Substitutions in an antibody Fv against a mycobacterial MPT63-like protein

The target, an MPT63-like domain-containing protein from Mycobacteriaceae: MFSQIAKKTAVTATGLVAAGMLAAAPAMADPTVVGFGETEEIQSPGGAIDYTVKNLQPSGHNDGIWYSDVTAKAVSGTPTPNIADFNARAVNSSTFAVMKGNEVDGLPNGPIAQGSQSSGRLYFDVKSGTAPDSVVYRDAGGHDKVVWKR

The starting Fv, with its heavy (HC) and light (LC) variable domains: VH: QVQLVQSGAEVKKPGSSVKVSCKASGGSLSDFAVGWVRQAPGQGLEWVGSVSASYGFVNYARKFQGRVTITADKSSNIAYMELTSLRFEDTAVYYCARLEYELDDDGFIVVASGLDVWGQGTTVTVSS VL: QSALTQPPSASGSPGQSVTISCTGTYNSFGGFDDVSWYQQHAGKVPKLMIFEDSKRPSGVPDRFSGSKSGNTASLTVSGLQAEDEADYYCSSALYFSAAFVFGGGTKLTVL

Structure prediction before any mutation:
């Protein structure tokens, strides 16, 4: 029953993004790096979304599948999360796209009413690749904006 | 003791919409989520989705995404499920049920129980 | 297609024990988490019998027990009684999404 919005960082939408600054410097700027369980606000078509990402781990079925848990809260407008903007990443820079269409408990693709949230899992087909240690959000240009890691 | 009372039976034509209500008494929708489960004649239970009035979260089963809207109104203590573009196979009894949850330190939902309180069901018949 | 597989029927005589299985047939990724069991008598609303794999709500007799190992959950009804004749559904909670999936159901007949 309690509010969940208290975990924004000092560079939250109220400090850096809410002042009308561009969300990031040009495509060469470093992404924001935070720990798993921390919340980052991302501007999306239709509105701003506060994402919290955690629990990047193997499926437990020895099938090369990994997942991470995600909550998306609509801060403004009625934005729709796009799971294709996420990927898992290993220390050797191997990148694993979010799998689509097969997850029962995946993050829904529908719009989120302002002040509401949606939750689900992102699945990654790692196969025999290097174990990922981070989840990355990329902008429309394919540039890293936020990295959640240990 | 929480009770959930649903709106009455509906007969609808294909392509139309239905909106089923679920009124809580003996407890507040501020304190629990409402889940929706349907059962076609002679068939098993099927998850439709859930809503939390206090948290504003919604969940829709993939089969129903794009056709279902689930809402809750704390002030009236009523949850709603609206299903559009009705088909003959949407003929079913639609149940609402209480879903208790907690939040972890990161604001993620942790389900605290199964569906422990059920409405009486609302029969929706889709026929021409 | 159900993500959870149950046998369509089970039977036993009064006083015996019957075990109903529930196997996660989730897509090639998902988890099998927080199993619940529901009893439904003909024409009645479902009743929660087991949650969190093995816990019983207040008022459910202890002859109903649940367990889970790996990808398979079980409901065991011991001391079978005539009133136990009903349909039984397993469900799995989907972590962090406040969602469920159900098995196809098992019709339990008391002989």
């Amino acid at each position: 029953m309690f509010s969940q919005i208290a975990k924004k960082t000092a560079v939250t939408a109220t400090g850096l993004v809410a002042a009308g600054m561009l969300a990031a410097a040009p495509a060469m700027a470093d992404p924001t790096v935070v720990g798993f369980g921390e919340t980052e606000e991302i501007q999306s078509p239709g509105g701003a979304i506060d994402y919290t990402v955690k629990n990047l781990q193997p499926s437990g079925h020895n099938d090369g599948i990994w997942y991470s848990d995600v909550t998306a809260k609509a801060v403004s407008g009625t934005p729709t999360p796009n799971i294709a903007d996420f990927n898992a990443r290993a220390v050797n820079s191997s990148t694993f796209a979010v799998m689509k269409g097969n997850e029962v408990d995946g993050l829904p693709n529908g719009p989120i009413a302002q002040g509401s949230q949606s939750s689900g899992r992102l699945y990654f087909d790692v196969k025999s690749g290097t174990a990922p240690d981070s989840v990355v959000y990329r902008d429309a240009g394919g540039h890293d904006k936020v990295v959640w890691k240990r | 003791q929480v009770q959930l009372v649903q709106s009455g039976a509906e007969v609808k034509k294909p392509g139309s919409s239905v909106k089923v209500s679920c009124k809580a008494s003996g407890g507040s929708l501020s304190d629990f989520a409402v889940g929706w489960v349907r059962q076609a004649p002679g068939q098993g239970l099927e998850w439709v989705g859930s809503v939390s009035a206090s948290y504003g979260f919604v969940n829709y089963a993939r089969k129903f995404q794009g056709r279902v809207t689930i809402t809750a109104d704390k002030s009236s203590n009523i949850a709603y499920m609206e299903l559009t573009s009705l088909r003959f196979e949407d003929t079913a009894v639609y149940y609402c049920a209480r879903l208790e949850y907690e939040l972890d330190d990161d604001g993620f939902i942790v389900v605290a129980s199964g569906l422990d309180v059920w409405g009486q069901g609302t029969t929706v018949t889709v026929s021409s | 297609q159900s993500a959870l597989t149950q046998p369509p029927s089970a039977s036993g005589s009064p006083g015996q024990s019957v075990t109903i299985s529930c196997t996660g047939t989730y897509n090639s990724f998902g988890g099998f988490d927080d199993v619940s069991w529901y009893q439904q008598h003909a024409g009645k609303v479902p009743k929660l019998m087991i949650f969190e794999d093995s816990k019983r709500p207040s008022g459910v007799p202890d002859r109903f027990s649940g367990s889970k190992s790996g990808n398979t959950a079980s409901l065991t009804v011991s001391g079978l009684q005539a009133e136990d004749e009903a349909d039984y559904y397993c469900s799995s909670a989907l972590y962090f999404s406040a969602a469920f999936v159900f098995g196809g159901g098992t019709k339990l007949t008391v002989l």

The site is a face of beta strands on the target, bordered by loops. At the start, the CDR-H3 residues HC Asp104 and Asp106 form salt bridges with target Lys54, and HC Phe108 lies across target Thr52, Lys54 and Asp69 to Thr71. CDR-H2 meets target Ser116 and Gln117, while the light chain reaches target Ser119, the Val104–Asp105 loop and a patch around Ile65.

All structures here are models, and the effects on binding are computed estimates that no experiment has tested. Numbering is sequential along each chain and follows no antibody scheme. Each variant is built on and compared with the incumbent, the best design up to that point.

1. Predicted affinity after HC Phe57Leu, Val58Pro and Phe108Leu with LC Phe29Tyr is sharply reduced, and the variant cannot be placed reliably on the target. In the incumbent, HC Phe57 rests on target Gln117, HC Phe108 covers the strands around target Lys54, and LC Phe29 sits in the Ile65 patch. The leucines give up flat aromatic faces, proline removes a backbone NH beside the target's Gln117 strand, and tyrosine adds a hydroxyl at a greasy contact. Any of these could be responsible, and the starting design stays.

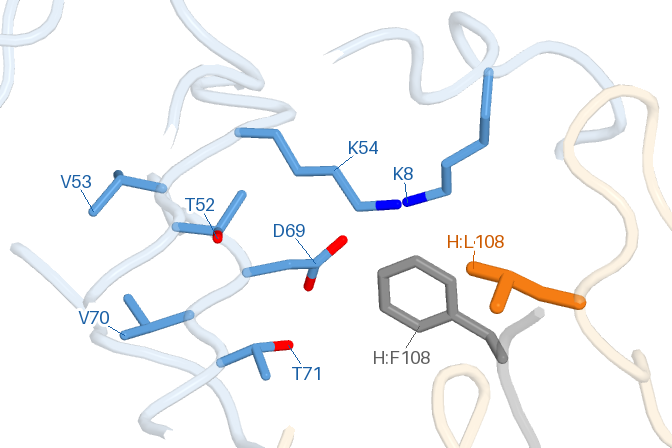
HC Phe108Leu is shown near target Thr52, Lys54 and Asp69 to Thr71, with the old side chain gray, the new one orange and target residues blue. In every panel, a dashed line is a polar contact in that particular model; the text follows the consensus of the predictions, so the two can differ.

2. For the LC Phe29Asn variant, the interface is predicted to bind far worse, again with no dependable pose. The phenylalanine lies against target Ile65, Met99 and Tyr123, a largely nonpolar surface that a short amide would cover poorly. As this is the only substitution, the starting design appears to depend on that ring, and it remains the incumbent.

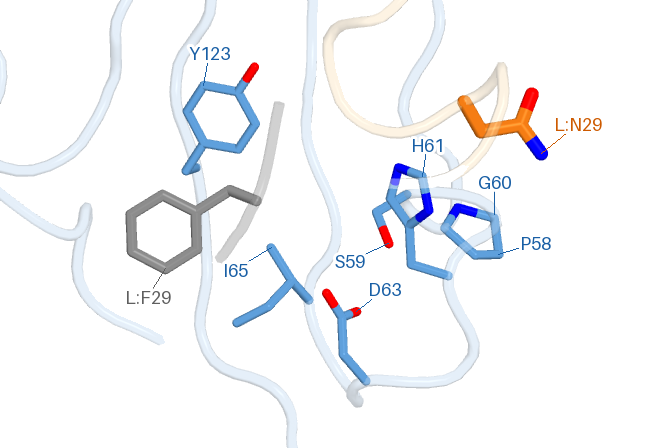
LC Phe29Asn is shown with the variant laid onto the earlier design's pose, near target Ser59, His61, Ile65 and Tyr123.

3. Checked in silico, HC Asp105Glu with LC Phe32Asp, Ser97Asn and Ala99Tyr looks like a large upgrade. LC Asn97 settles against target Ser119, which the serine only grazed, and LC Asp32 brings a complementary charge to the fringe of target Arg121. Neither HC Glu105 nor LC Tyr99 holds a steady contact. The pose also shifts, so that LC Tyr26 meets target Asp105 and LC Asn27 hydrogen-bonds to target His61 and the Ser59 backbone. The gain may reflect this reseating as much as any one side chain, and all four substitutions are carried forward.

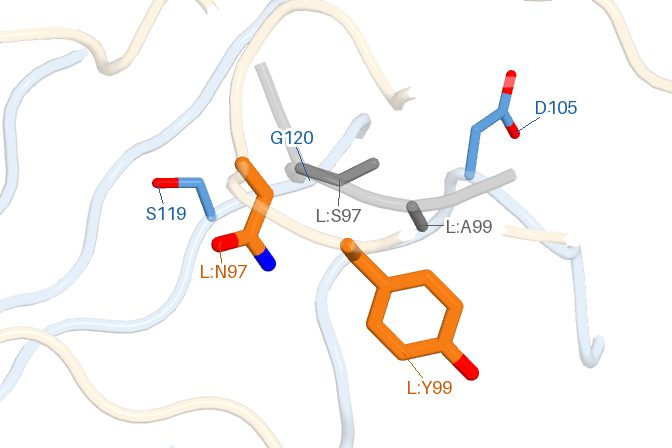
LC Ser97Asn and Ala99Tyr are shown with target Asp105, Ser119 and Gly120.

4. Modeled affinity after HC Phe57Leu and Asp104Glu falls steeply, and no convincing complex forms. HC Phe57 now only brushes target Gln117, whereas HC Asp104 makes a salt bridge with target Lys54. Glutamate keeps the charge but adds a methylene, which could misplace the carboxylate. The leucine may equally have disturbed CDR-H2, and neither substitution is kept.

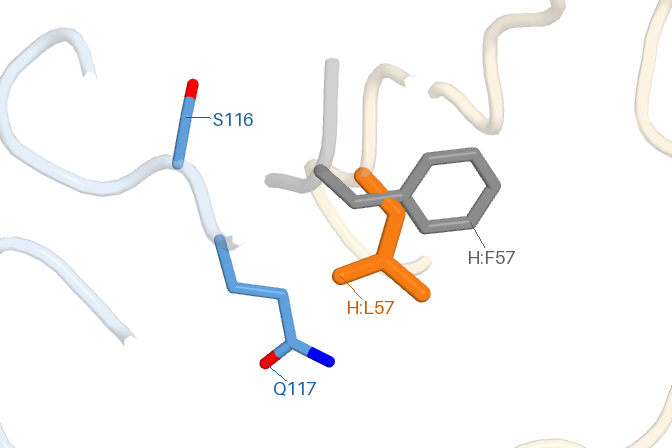
HC Phe57Leu is shown beside target Ser116 and Gln117.

5. With HC Tyr55Asn, Asp106Gln, Gly107Asn and Ile109Leu, the interface is expected to bind far worse, and its geometry becomes uncertain. HC Tyr55 had both leaned on and hydrogen-bonded to target Gln117, which HC Gly107 and Ile109 just reach. HC Asp106 had fitted against target Gly37 and paired with Lys54. A neutral glutamine cannot make that salt bridge, and replacing the adjacent glycine may restrict the loop's turn. These possibilities cannot be separated, and the incumbent stands.

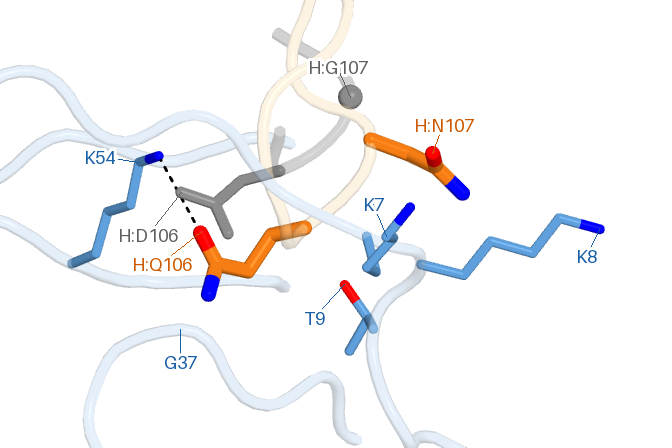
HC Asp106Gln and Gly107Asn are shown with target Gly37, Lys54 and Lys7 to Thr9.

6. In silico, HC Tyr55Thr looks like an upgrade. The ring's contact with target Gln117 goes, but the threonine makes a hydrogen bond to that residue involving the backbone. HC Gly56 trades its bond to target Ser116 for a main-chain pairing with Gln117, and HC Phe57 comes to rest on target Thr71 and Ser118. The smaller residue probably lets CDR-H2 lie more snugly along the strand. Although LC Tyr26 and Asn27 lose contact with target Asp105 and Tyr67 respectively, this variant becomes the incumbent.

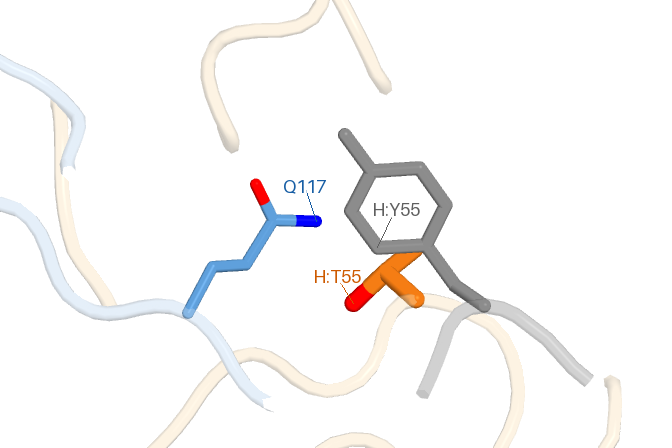
HC Tyr55Thr is shown next to target Gln117.

7. Predicted affinity after HC Ile109Thr drops sharply, leaving no trustworthy pose. The isoleucine makes only glancing contact with target Ser119, too little to explain the result. It directly follows HC Phe108, so its nonpolar bulk may support the CDR-H3 conformation that presents the ring. The isoleucine stays.

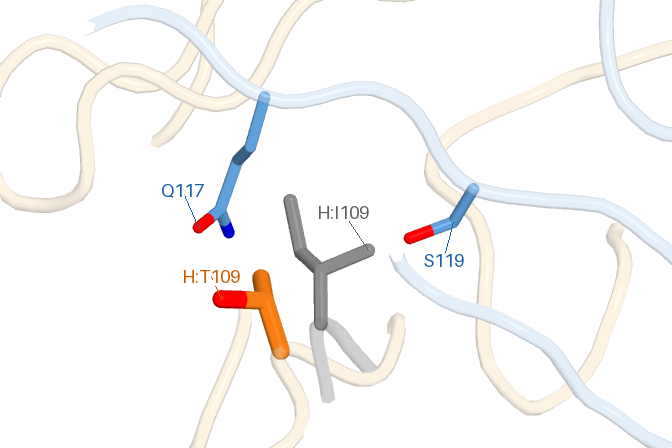
HC Ile109Thr is shown with target Gln117 and Ser119.

8. For the HC Phe57Tyr and Phe108Trp variant, the interface is computed to bind far worse, with no well-defined docking. In the incumbent, HC Phe57 fits against target Thr71, Gln117 and Ser118, and HC Phe108 spans target Thr52, Lys54 and Asp69 to Thr71. Both replacements remain aromatic but add bulk and a polar group. At least one position seems unable to accommodate that, and both phenylalanines are retained.

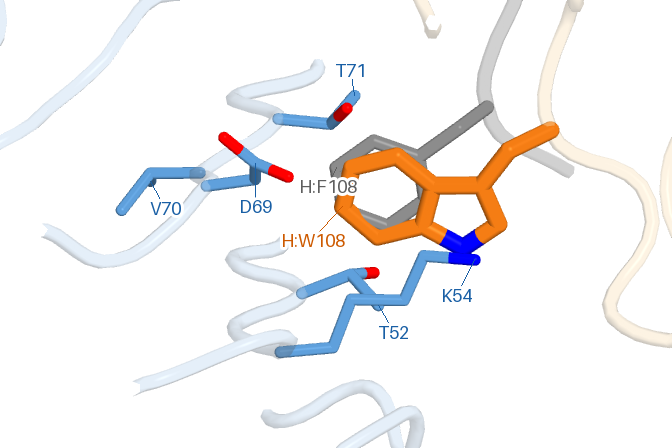
HC Phe108Trp is shown with target Thr52, Lys54, Asp69, Val70 and Thr71.

9. On computation, HC Phe57Ser, Asp106Ala and Phe108Ser with LC Val101Thr looks like a severe downgrade, and the Fv finds no reliable seat. The serines remove the rings flanking target Thr71, and the alanine removes a salt bridge to target Lys54. LC Val101 had only skimmed target Val104. Losing so much packing and charge pairing together plausibly accounts for the result but says little about any one position. The incumbent is unchanged.

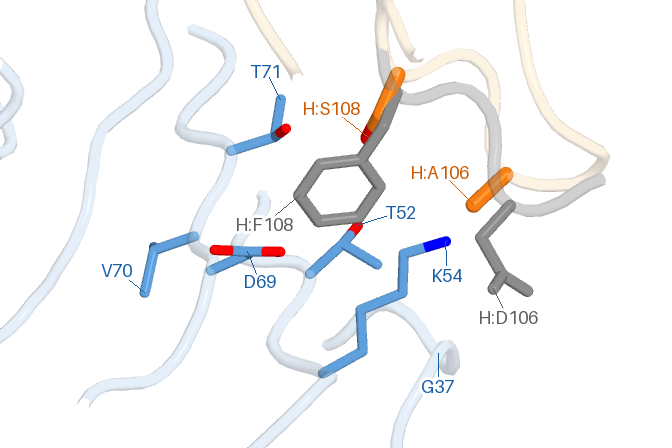
HC Phe108Ser and Asp106Ala are shown with the variant laid onto the earlier design's pose, near target Gly37, Thr52, Lys54 and Asp69 to Thr71.

10. Modeled affinity after LC Asp33Gln and Ala98Leu is improved. Neither original residue holds a steady target contact, nor does the new leucine. LC Gln33 just reaches target Asp105, and LC Leu94 gains packing against target Val104. Removing a negative charge near the target's aspartate may ease the light chain's approach, though the leucine could also help by shaping CDR-L3. Both substitutions go forward.

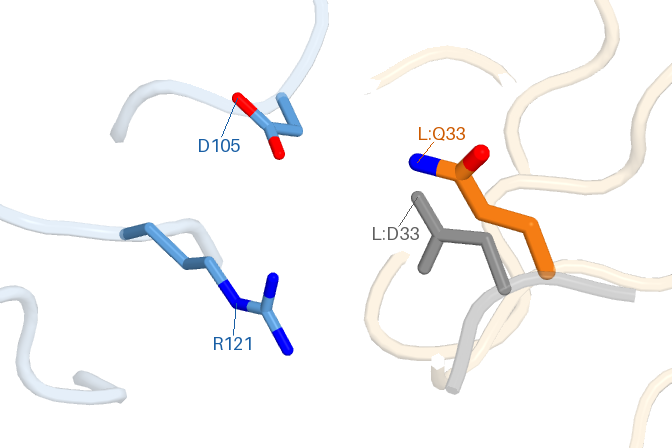
LC Asp33Gln is shown with target Asp105 and Arg121.

11. For the HC Ser52Ile variant, the interface is predicted to bind worse. This position has no lasting contact with the target before or after, so the effect appears indirect. HC Thr55 loses its hydrogen bond to target Gln117, HC Phe57 leaves target Thr71, and LC Phe96 loses its backbone hydrogen bond to target Ser119. In this setting, the bulkier side chain seems to nudge the neighboring loops, and the substitution is not adopted.

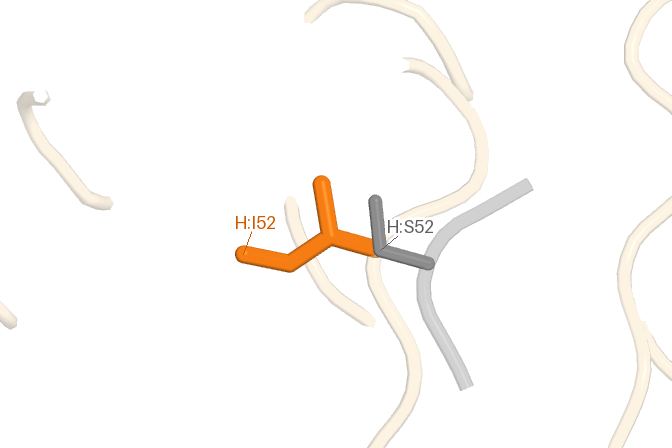
HC Ser52Ile is shown with no target residue close enough to be drawn.

12. Tested computationally, HC Gly56Asp and Phe108Trp with LC Asp32Gly and Asn97Arg looks like a major downgrade, without a credible bound arrangement. In the incumbent, HC Gly56 pairs main chain to main chain with target Gln117, LC Asp32 now forms a salt bridge with target Arg121, and LC Asn97 rests on target Ser119. The variant deletes that acid, introduces a positive charge near the target's arginine and may strain the CDR-H2 turn. Tryptophan again replaces HC Phe108, but its share of the loss is unknown. Nothing is carried forward.

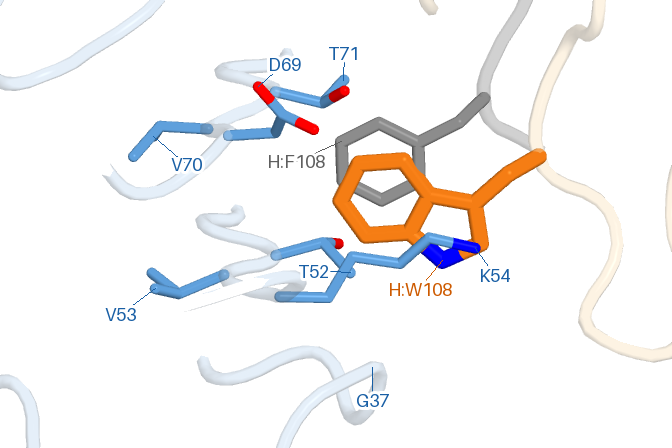
HC Phe108Trp is shown among target Gly37, Thr52 to Lys54 and Asp69 to Thr71.

13. Expected affinity after LC Phe96Glu is reduced. The backbone hydrogen bond to target Ser119 survives, but the ring's packing against target Asp105, Gly120 and Arg121 is lost. A glutamate might seem a natural partner for that arginine, yet it ends up close to target Asp69. Lost surface and like-charge repulsion probably both contribute, and the phenylalanine remains.

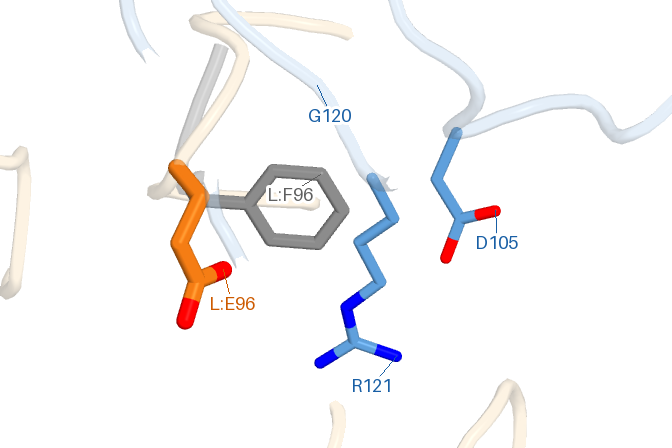
LC Phe96Glu is shown with target Asp105, Gly120 and Arg121.

14. With HC Phe57Leu and Phe108Val plus LC Asn27Tyr and Leu94Pro, the modeled interface binds worse, in a shifted pose. LC Tyr27 engages far more than the asparagine did, hydrogen-bonding to target Ser59, Asp63 and the Val104 backbone and nestling among His61, Ile65, Glu103 and Tyr123. However, HC Val108 and LC Pro94 lose the contacts their predecessors made. CDR-H2 also abandons target Gln117, with HC Leu57 moving to target Pro108 and HC Val58 to Gly110 and Pro111. The new contacts apparently cannot make up for those surrendered, so the incumbent holds.

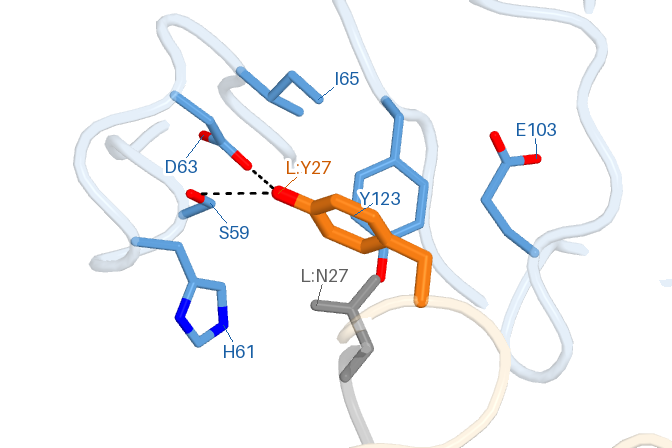
LC Asn27Tyr is shown with target Ser59, His61, Asp63, Ile65, Glu103 and Tyr123.

15. Checked in silico, HC Ser52Ile, Leu99His and Val111Ser with LC Asp34Ile looks like an upgrade. None of these positions contacts the target steadily, before or after. HC Phe57 moves from target Thr71 and Gln117 onto Ser119, LC Asn97 gains a hydrogen bond to the target Val104 backbone, and HC Thr55 loses its bond to target Gln117. Since HC Ser52Ile alone was unfavorable, the other substitutions either outweigh it or change how it fits, presumably by repacking the loops. All four enter the incumbent.

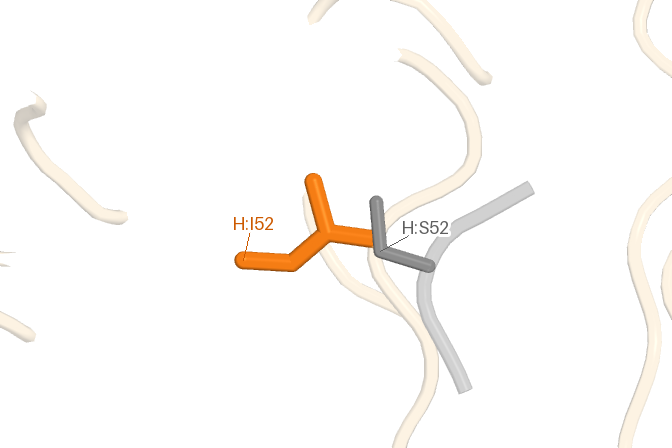
HC Ser52Ile is shown without target residues, as none lies near enough to be drawn.

16. Predicted affinity after HC Val58Ser is reduced. Both residues make the same main-chain hydrogen bond with target Gln117, so the contacts do not explain the difference. Beta-branched valine favors an extended backbone and may hold this segment ready for pairing better than serine does. The valine is kept.

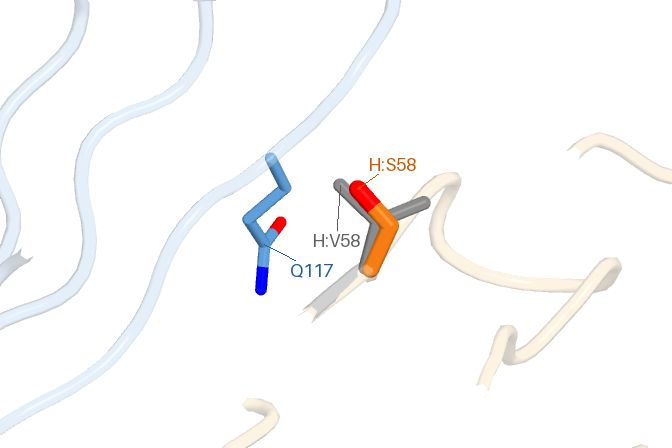
HC Val58Ser is shown beside target Gln117, with the old binder laid onto the new pose.

The best design overall is variant 15, which has a confidently modeled interface and is predicted to bind far better than the start. It carries HC Ser52Ile, Tyr55Thr, Leu99His, Asp105Glu and Val111Ser, together with LC Phe32Asp, Asp33Gln, Asp34Ile, Ser97Asn, Ala98Leu and Ala99Tyr.

Its sequence is: VH: QVQLVQSGAEVKKPGSSVKVSCKASGGSLSDFAVGWVRQAPGQGLEWVGSVIASTGFVNYARKFQGRVTITADKSSNIAYMELTSLRFEDTAVYYCARHEYELDEDGFIVSASGLDVWGQGTTVTVSS VL: QSALTQPPSASGSPGQSVTISCTGTYNSFGGDQIVSWYQQHAGKVPKLMIFEDSKRPSGVPDRFSGSKSGNTASLTVSGLQAEDEADYYCSSALYFNLYFVFGGGTKLTVL

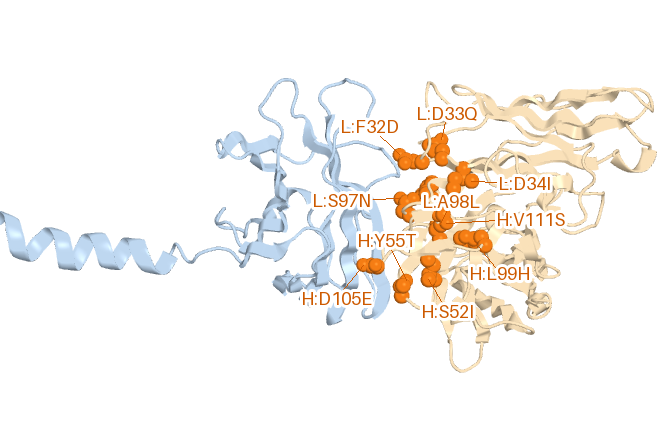
The whole final complex is shown with the target pale blue, the binder pale orange and the side chains that differ from the start as orange spheres.

Against this target, the predictions favor a CDR-H3 with short acids at HC 104 and 106 for target Lys54, phenylalanine at HC 108 across the adjacent strands, and isoleucine at HC 109. Every variant altering those acids or that ring fares worse, although always alongside other substitutions. In CDR-H2, they favor main-chain pairing with target Gln117 through HC Gly56 and Val58, threonine over tyrosine at HC 55, and phenylalanine at HC 57, which finishes against target Ser119.

On the light chain, the models favor an acid at LC 32 for target Arg121, an aromatic ring at LC 96 over target Asp105, Gly120 and Arg121, and a compact amide at LC 97 by target Ser119. LC Leu94, LC Tyr99 and the framework residue HC Arg62 gather around target Val104. LC Phe29 matters in the starting pose and is worth retaining, though it is not among the final design's main contacts.

The predictions argue against acids facing target Asp69 or, less certainly, Asp105, against resizing the heavy-chain phenylalanines, and against trading the central contacts for peripheral ones. They also discourage small polar replacements at HC 58 and 109, where the side chains make little contact with the target but probably hold the loops in shape.